The target was a DUF6504 domain-containing protein from unclassified Dehalococcoidia.

Target sequence: MPVEFIGKPIEVKLSEDAAPVPVAFRLGRKEYKVADVLQQWEDHAFGQAIRGHGDWRSGPQRIYYRLRTTEGEVYEVYVEWLATRRQGRRRQEKSKWFAHRRIS

Starting nanobody, numbered sequentially along the chain: QVQLQESGGGLVQAGGSLRLSCAASGSFLFAVRADWDRQAPGKQRELVATINFFNGTKYADSVKGRFTISRDNAKNTVYLQMNSLKPEDTAVYYCNAFLLRSSPTVTDYWGQGTQVTVSS

Modelled complex:
């Protein structure tokens, strides 16, 4: 199967345990159920390139998940949030989930 | 609701060591990121150390080689080992944890702080 780059916001359902992981997501009109979480990682390259002056806490942070669906497809998704607190709404700023690509 | 509590602060002579602990109640097991910050009176809050989900760490230049952040997921605790303490390290130390939650998706929590005082 060819790799497909997606770059779209998605809705994600998380497990209800102490270490929540994705168990389902909706991309467009289709819901996918997660059979396995194959891998998780953080995007260091993006964060380093944007920061500049050693405020390595600033800007968006991402945790990536490689997921196998119950249909056997493999997707990469990520959650993005701001790690830097600012007064007012920054601590309450919404995190967002995105589909990055389909690998297989 | 997650609550964080720092401990291990106190008065110590220059050159000494302290270990700070940040313990969570509830579901703190797998924070995607945990930070130690510090703030001295009249100064801006400063990020001191961070640890990610995969135990990758980063440190402020002022503490590299002297401080070590670590965590024990089984004990629901993050640590800051502070060696070779200097009077300039005197501050209130805060832990901050970022948790993946269903709503909002990622939420951070702060502890109340623990005082570290380093005498010359």
């Amino acid at each position: 199967m060819p790799v497909e780059f997606i770059g779209k916001p998605i809705e994600v359902k998380l497990s209800e345990d102490a270490a929540p992981v994705p168990v389902a997501f909706r991309l467009g009109r289709k819901e996918y159920k997660v059979a396995d979480v194959l891998q998780q990682w953080e995007d260091h390259a993006f964060g380093q390139a944007i920061r500049g002056h050693g405020d390595w806490r600033s800007g968006p942070q991402r945790i990536y998940y490689r997921l196998r669906t119950t249909e056997g497809e493999v997707y990469e998704v990520y959650v993005e949030w701001l790690a830097t607190r600012r007064q007012g709404r920054r601590r309450q700023e919404k995190s967002k989930w995105f589909a990055h690509r389909r690998i297989s | 609701q997650v609550q964080l509590q720092e401990s291990g602060g106190g008065l110590v002579q220059a050159g000494g060591s302290l270990r700070l602990s940040c313990a969570a109640s509830g579901s703190f097991l797998f924070a995607v990121r945990a930070d130690w910050d510090r703030q001295a009176p009249g100064k801006q809050r400063e990020l001191v150390a961070t640890i990610n989900f995969f135990n990758g760490t980063k440190y402020a230049d002022s503490v590299k080689g002297r401080f070590t952040i670590s965590r024990d997921n089984a004990k629901n605790t993050v640590y800051l080992q502070m060696n070779s303490l200097k009077p300039e390290d005197t501050a209130v130390y805060y832990c901050n944890a970022f948790l993946l939650r269903s709503s909002p998706t990622v939420t951070d929590y702060w502890g109340q702080g623990t005082q570290v005082t380093v005498s010359s």

Every structure and binding outcome here was computed, and none was measured.

## Design 1: L100N

L100N, in CDR3, was predicted to diminish binding. Leu100 had rested against the target's Leu14, Pro20 and Trp97, and the mutant could not be placed reliably. A polar amide probably suited this hydrophobic patch poorly.

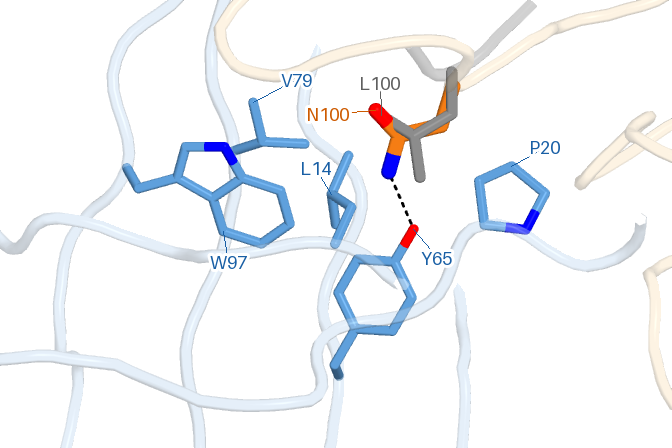
L100N, with the old side chain in gray, the new one in orange, and target residues including Leu14, Pro20 and Trp97 in blue. Here and below, any dashes link polar atoms that lie close in one sampled model; only those that persist from model to model count as bonds in the text.

## Design 2: L29T, R33V, F98Y

With L29T, R33V and F98Y, predicted affinity was lower. In the parent, Leu29 touched target Ala18, Arg33 lay against the like-charged target Arg57, and Phe98 met target Ala83. No convincing complex emerged, and no single mutation could be blamed.

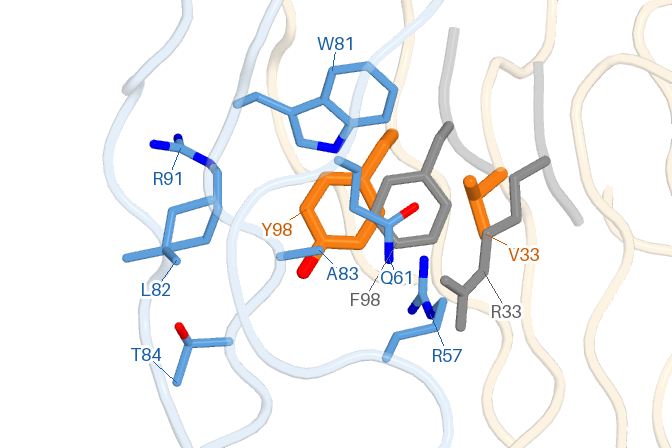
F98Y and R33V near target Arg57, Trp81 and Ala83.

## Design 3: T50N, N52S, V106Y

Together, T50N, N52S and V106Y were predicted to be harmful. Thr50 had contacted target Trp56, Asn52 had hydrogen-bonded to target Glu42, and Val106 had fitted against target Trp81 and Ser95. Serine may have been too short or tyrosine too bulky, but the new arrangement was too uncertain to tell.

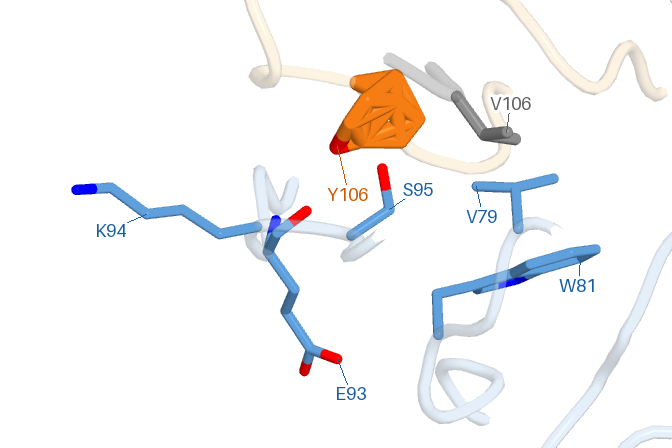
V106Y beside target Val79, Trp81 and Ser95.

## Design 4: T50E, Y59G, S102I

Combining T50E, Y59G and S102I lowered predicted affinity. Thr50 had leaned on target Trp56, while Tyr59 only grazed that ring and Ser102 grazed target Leu14. A charge beside the tryptophan or a glycine loosening CDR2 could have been responsible, though there was no dependable model to check.

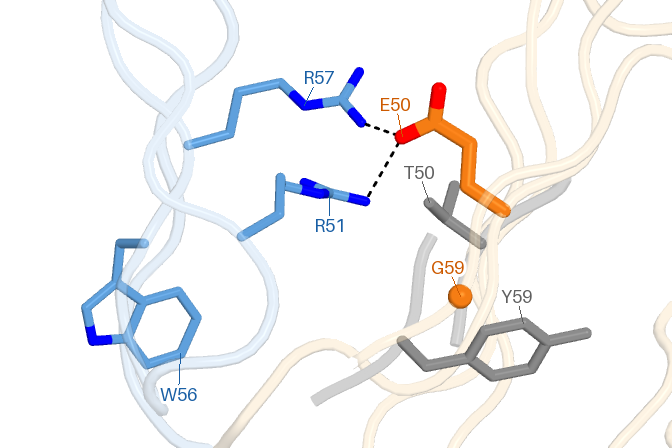
T50E and Y59G with target Arg51, Trp56 and Arg57.

## Design 5: F28N

F28N, in CDR1, was predicted to boost binding, and this design became the parent. Phe28 had no consistent partner, whereas Asn28 settled against target Ala18. CDR3 shifted too: Pro104 gained target Val12, Leu14 and a backbone hydrogen bond to Trp97, while binder Thr105 left target Val79 and Trp97. The benefit may therefore have been partly indirect.

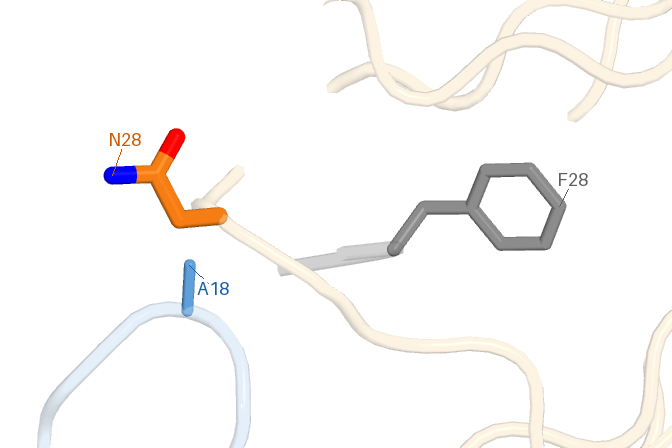
F28N near target Ala18, with the old binder laid onto the new pose.

## Design 6: R33K, N52S, P104V

Predicted affinity fell with R33K, N52S and P104V. Arg33 had been near target Arg85, Asn52 had bonded to target Glu42, and Pro104 had held its newly gained patch. The mutant found no clear binding mode. N52S had again appeared in a losing design, but never alone.

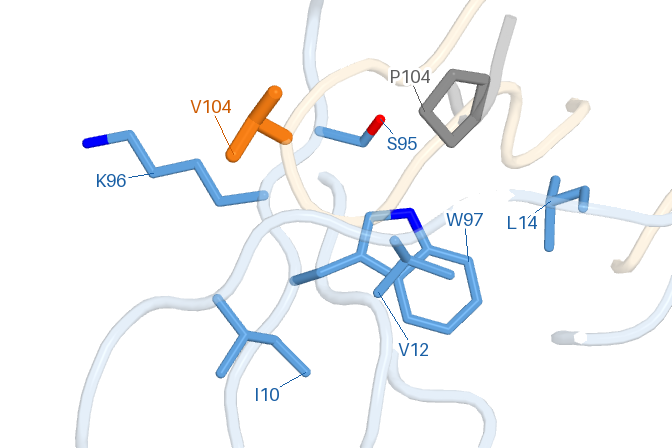
P104V near target Val12, Leu14 and Trp97, with the variant laid onto the earlier design's pose.

## Design 7: F98H

F98H, in CDR3, was predicted to be harmful. Histidine kept phenylalanine's contacts with target Trp81 and Ala83 and even added a hydrogen bond to Trp81. Elsewhere, binder Asn28 lost target Ala18, and binder Asp37 traded its salt bridge with target Arg85 for Arg57. The added bond perhaps did not repay the cost of burying a more polar ring.

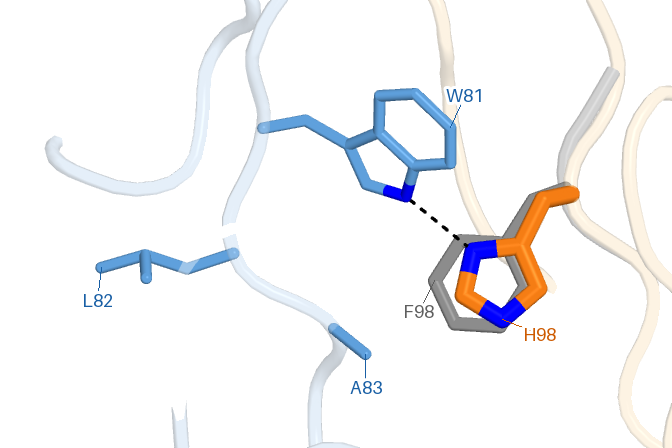
F98H against target Trp81, Leu82 and Ala83.

## Design 8: D35E

With D35E, in CDR1, predicted affinity was far lower. Asp35 had formed a salt bridge with target Arg85, and the mutant had no trustworthy placement. Since the charge was unchanged, the extra methylene was the likely problem, suggesting little spare room.

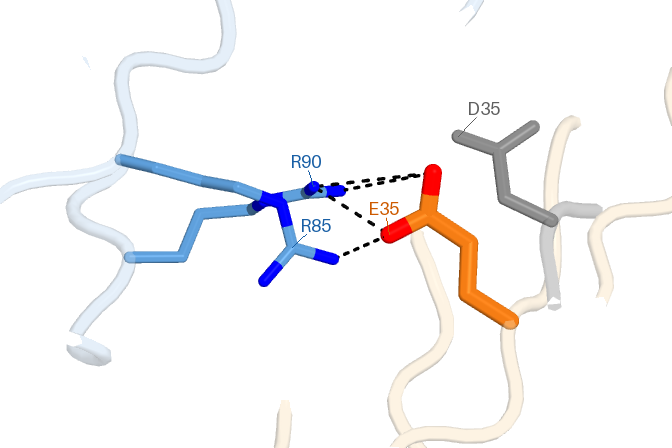
D35E with target Arg85 and Arg90.

## Design 9: N28I

N28I was predicted to diminish binding. Unlike asparagine, isoleucine did not stay against target Ala18. Binder Phe53 also lost target Gln40 and Ile63, and binder Pro104 lost target Val12. Taken with the original phenylalanine, this suggested that hydrophobic side chains fitted position 28 poorly.

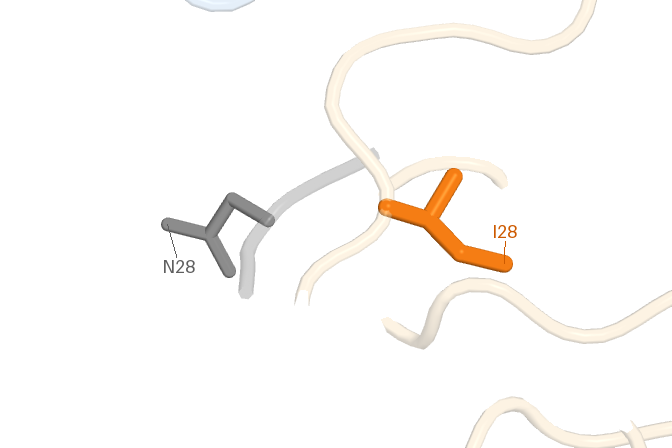
N28I, with the old binder laid onto the new pose and no target residue close enough to draw.

## Design 10: F53L

The CDR2 mutation F53L was predicted to be helpful and was carried forward. Phe53 had pressed against target Gln40 and Ile63, which leucine only brushed, and binder Pro104 lost target Val12. These thinner contacts did not explain the gain.

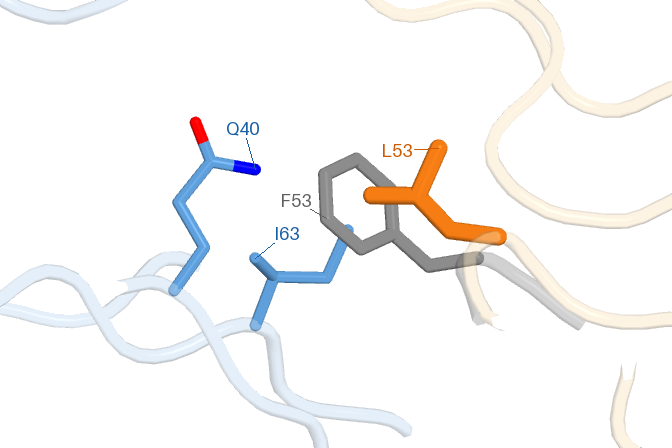
F53L beside target Gln40 and Ile63.

## Design 11: L29I

L29I, in CDR1, gave lower predicted affinity. Both isomers only skimmed target Ala18, but neighboring binder Asn28 lost its hold on that alanine, even as binder Asp35 gained a salt bridge to target Arg57. Branching closer to the backbone may have disturbed the loop.

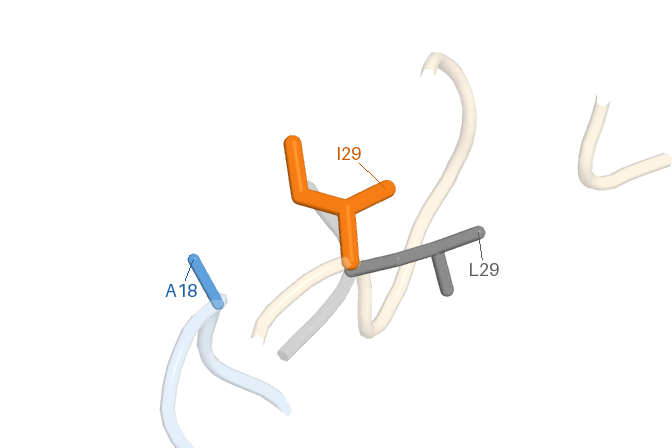
L29I next to target Ala18.

## Design 12: L53V

L53V was predicted to be harmful. Leucine's glancing contacts with target Gln40 and Ile63 became equally faint ones with Glu42 and Ile63, which explained little. Leucine had outperformed both a larger and a smaller residue, so an intermediate size may have fitted best.

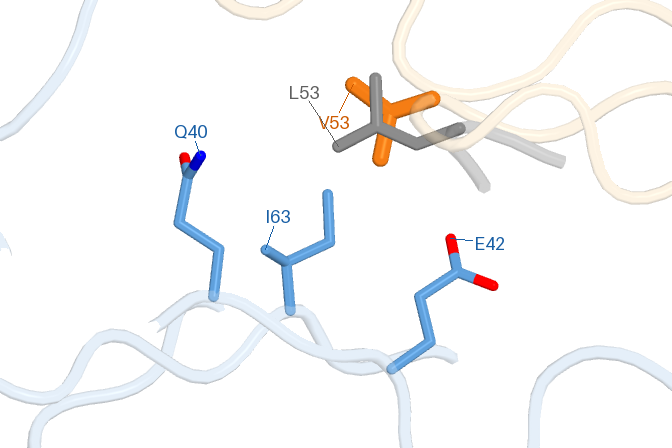
L53V with target Gln40, Glu42 and Ile63.

## Design 13: N28T

N28T was predicted to be harmless, with no real gain, so the parent kept asparagine. Threonine preserved the contact with target Ala18, consistent with a preference for small polar residues here.

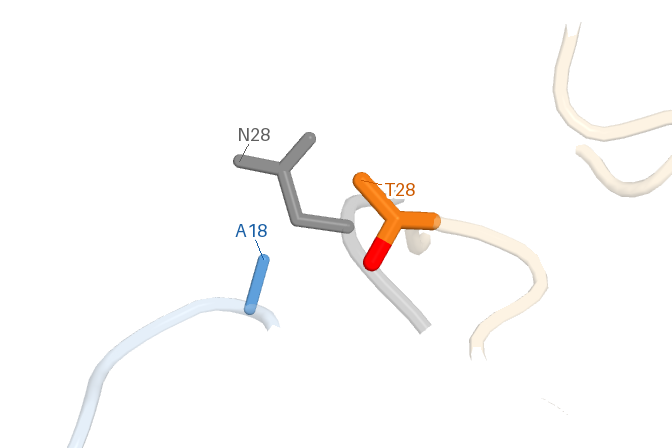
N28T beside target Ala18.

## Design 14: R33H, F54V, P104E

R33H, F54V and P104E together were predicted to diminish binding sharply. Arg33 had hydrogen-bonded to the backbone of target Arg57, Phe54 had covered target Gln40, Trp41 and Glu42, and Pro104 had touched target Leu14. The model gave no credible complex. A lost bond, a missing ring or a charge beside leucine could each have contributed.

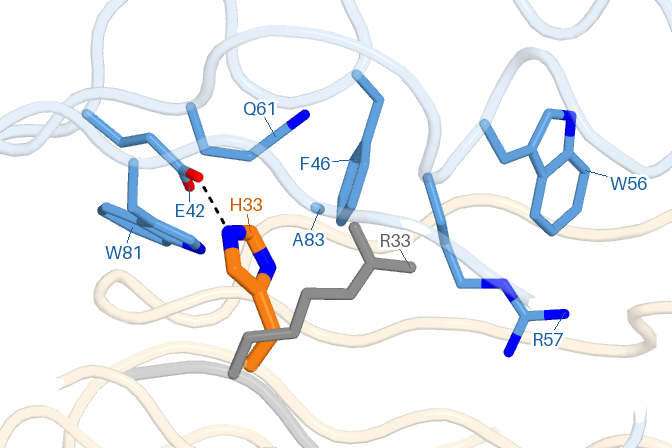
R33H among target Trp56, Arg57, Gln61 and Trp81.

## Design 15: F30I

Predicted affinity was higher with F30I, in CDR1, and the mutation was kept. Phenylalanine had touched target Ala19, while isoleucine reached Pro20. Binder Asn28 moved from target Ala18 to Glu16, binder Asp35 gained a salt bridge to target Arg57, and binder Phe54 picked up target Ile63. The smaller side chain may have seated CDR1 better against this target loop.

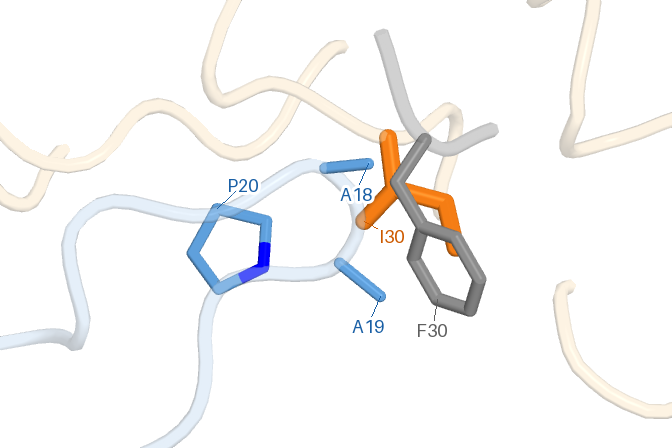
F30I along target Ala18, Ala19 and Pro20.

## Design 16: K58D, P104A, D108E

The combination of K58D, P104A and D108E was predicted to boost binding and became the parent. Binder position 58 moved from target Trp56 to Gln48 and Ile50, while Ala104 preserved proline's contacts. Glu108 kept the backbone hydrogen bond to target Gln92 and added bonds to Thr84 and the Arg85 backbone, plausibly through its longer reach. Binder Asp35 and Asp37 left target Arg57, with Asp35 turning to target Arg85. The credit could not be assigned to any one mutation.

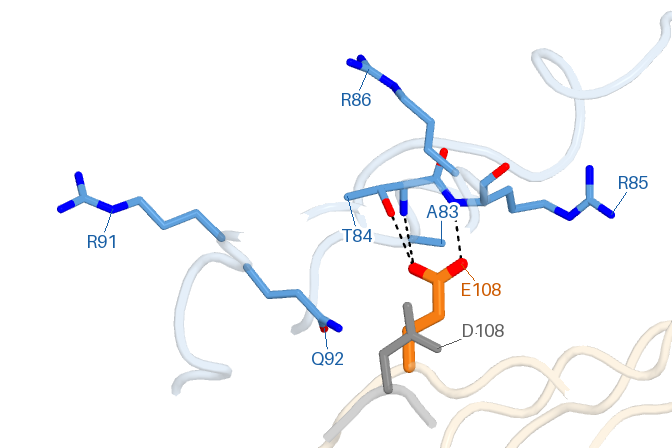
D108E near target Thr84, Arg85 and Gln92.

## Design 17: D35L

D35L lowered predicted affinity. Leucine exchanged the salt bridge with target Arg85 for packing against Trp56 and Arg57, and binder Arg33 lost its grip on target Arg57. Nonpolar contact apparently could not replace a carboxylate among these arginines.

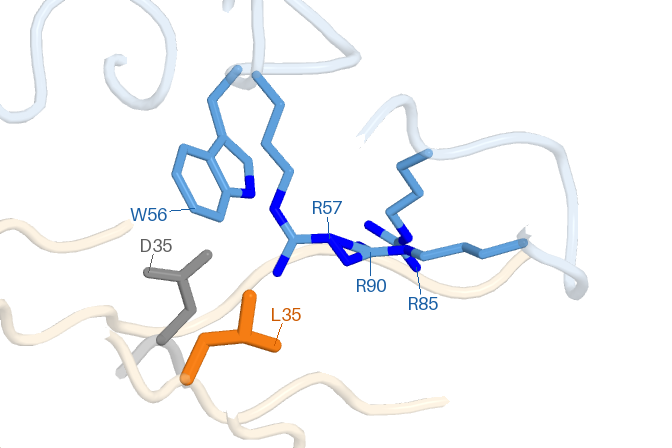
D35L with target Trp56, Arg57 and Arg85.

## What this target wants

Design 16 was the best overall, carrying F28N, F30I, F53L, K58D, P104A and D108E. Its predicted affinity was far higher than the starting nanobody's, and its interface was modelled with confidence.

Final sequence: QVQLQESGGGLVQAGGSLRLSCAASGSNLIAVRADWDRQAPGKQRELVATINLFNGTDYADSVKGRFTISRDNAKNTVYLQMNSLKPEDTAVYYCNAFLLRSSATVTEYWGQGTQVTVSS

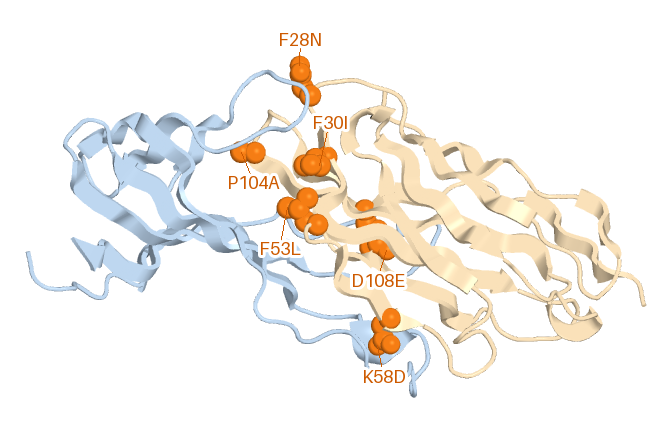
The whole final complex, with the target in pale blue, the binder in pale orange, and side chains that differ from the start as orange spheres.

The predictions favored a short acid at binder position 35, facing the target's Arg85 or Arg57, along with hydrophobic CDR3 residues: Phe98 against target Trp81 and Ala83, and Leu100 against target Leu14. They also preferred asparagine or threonine at binder position 28, isoleucine at 30, and leucine at 29 and 53.

The binder's Asp58, Ala104 and Glu108 were favored only as a set. Its Arg33, Asn52, Phe54 and Val106 also carried the modelled interface and seemed worth keeping, although they were changed only in combinations.

The predictions argued against lengthening or neutralizing binder Asp35, making positions 98 or 100 polar, placing a large hydrophobic residue at 28, and branching near the backbone at 29 or 53.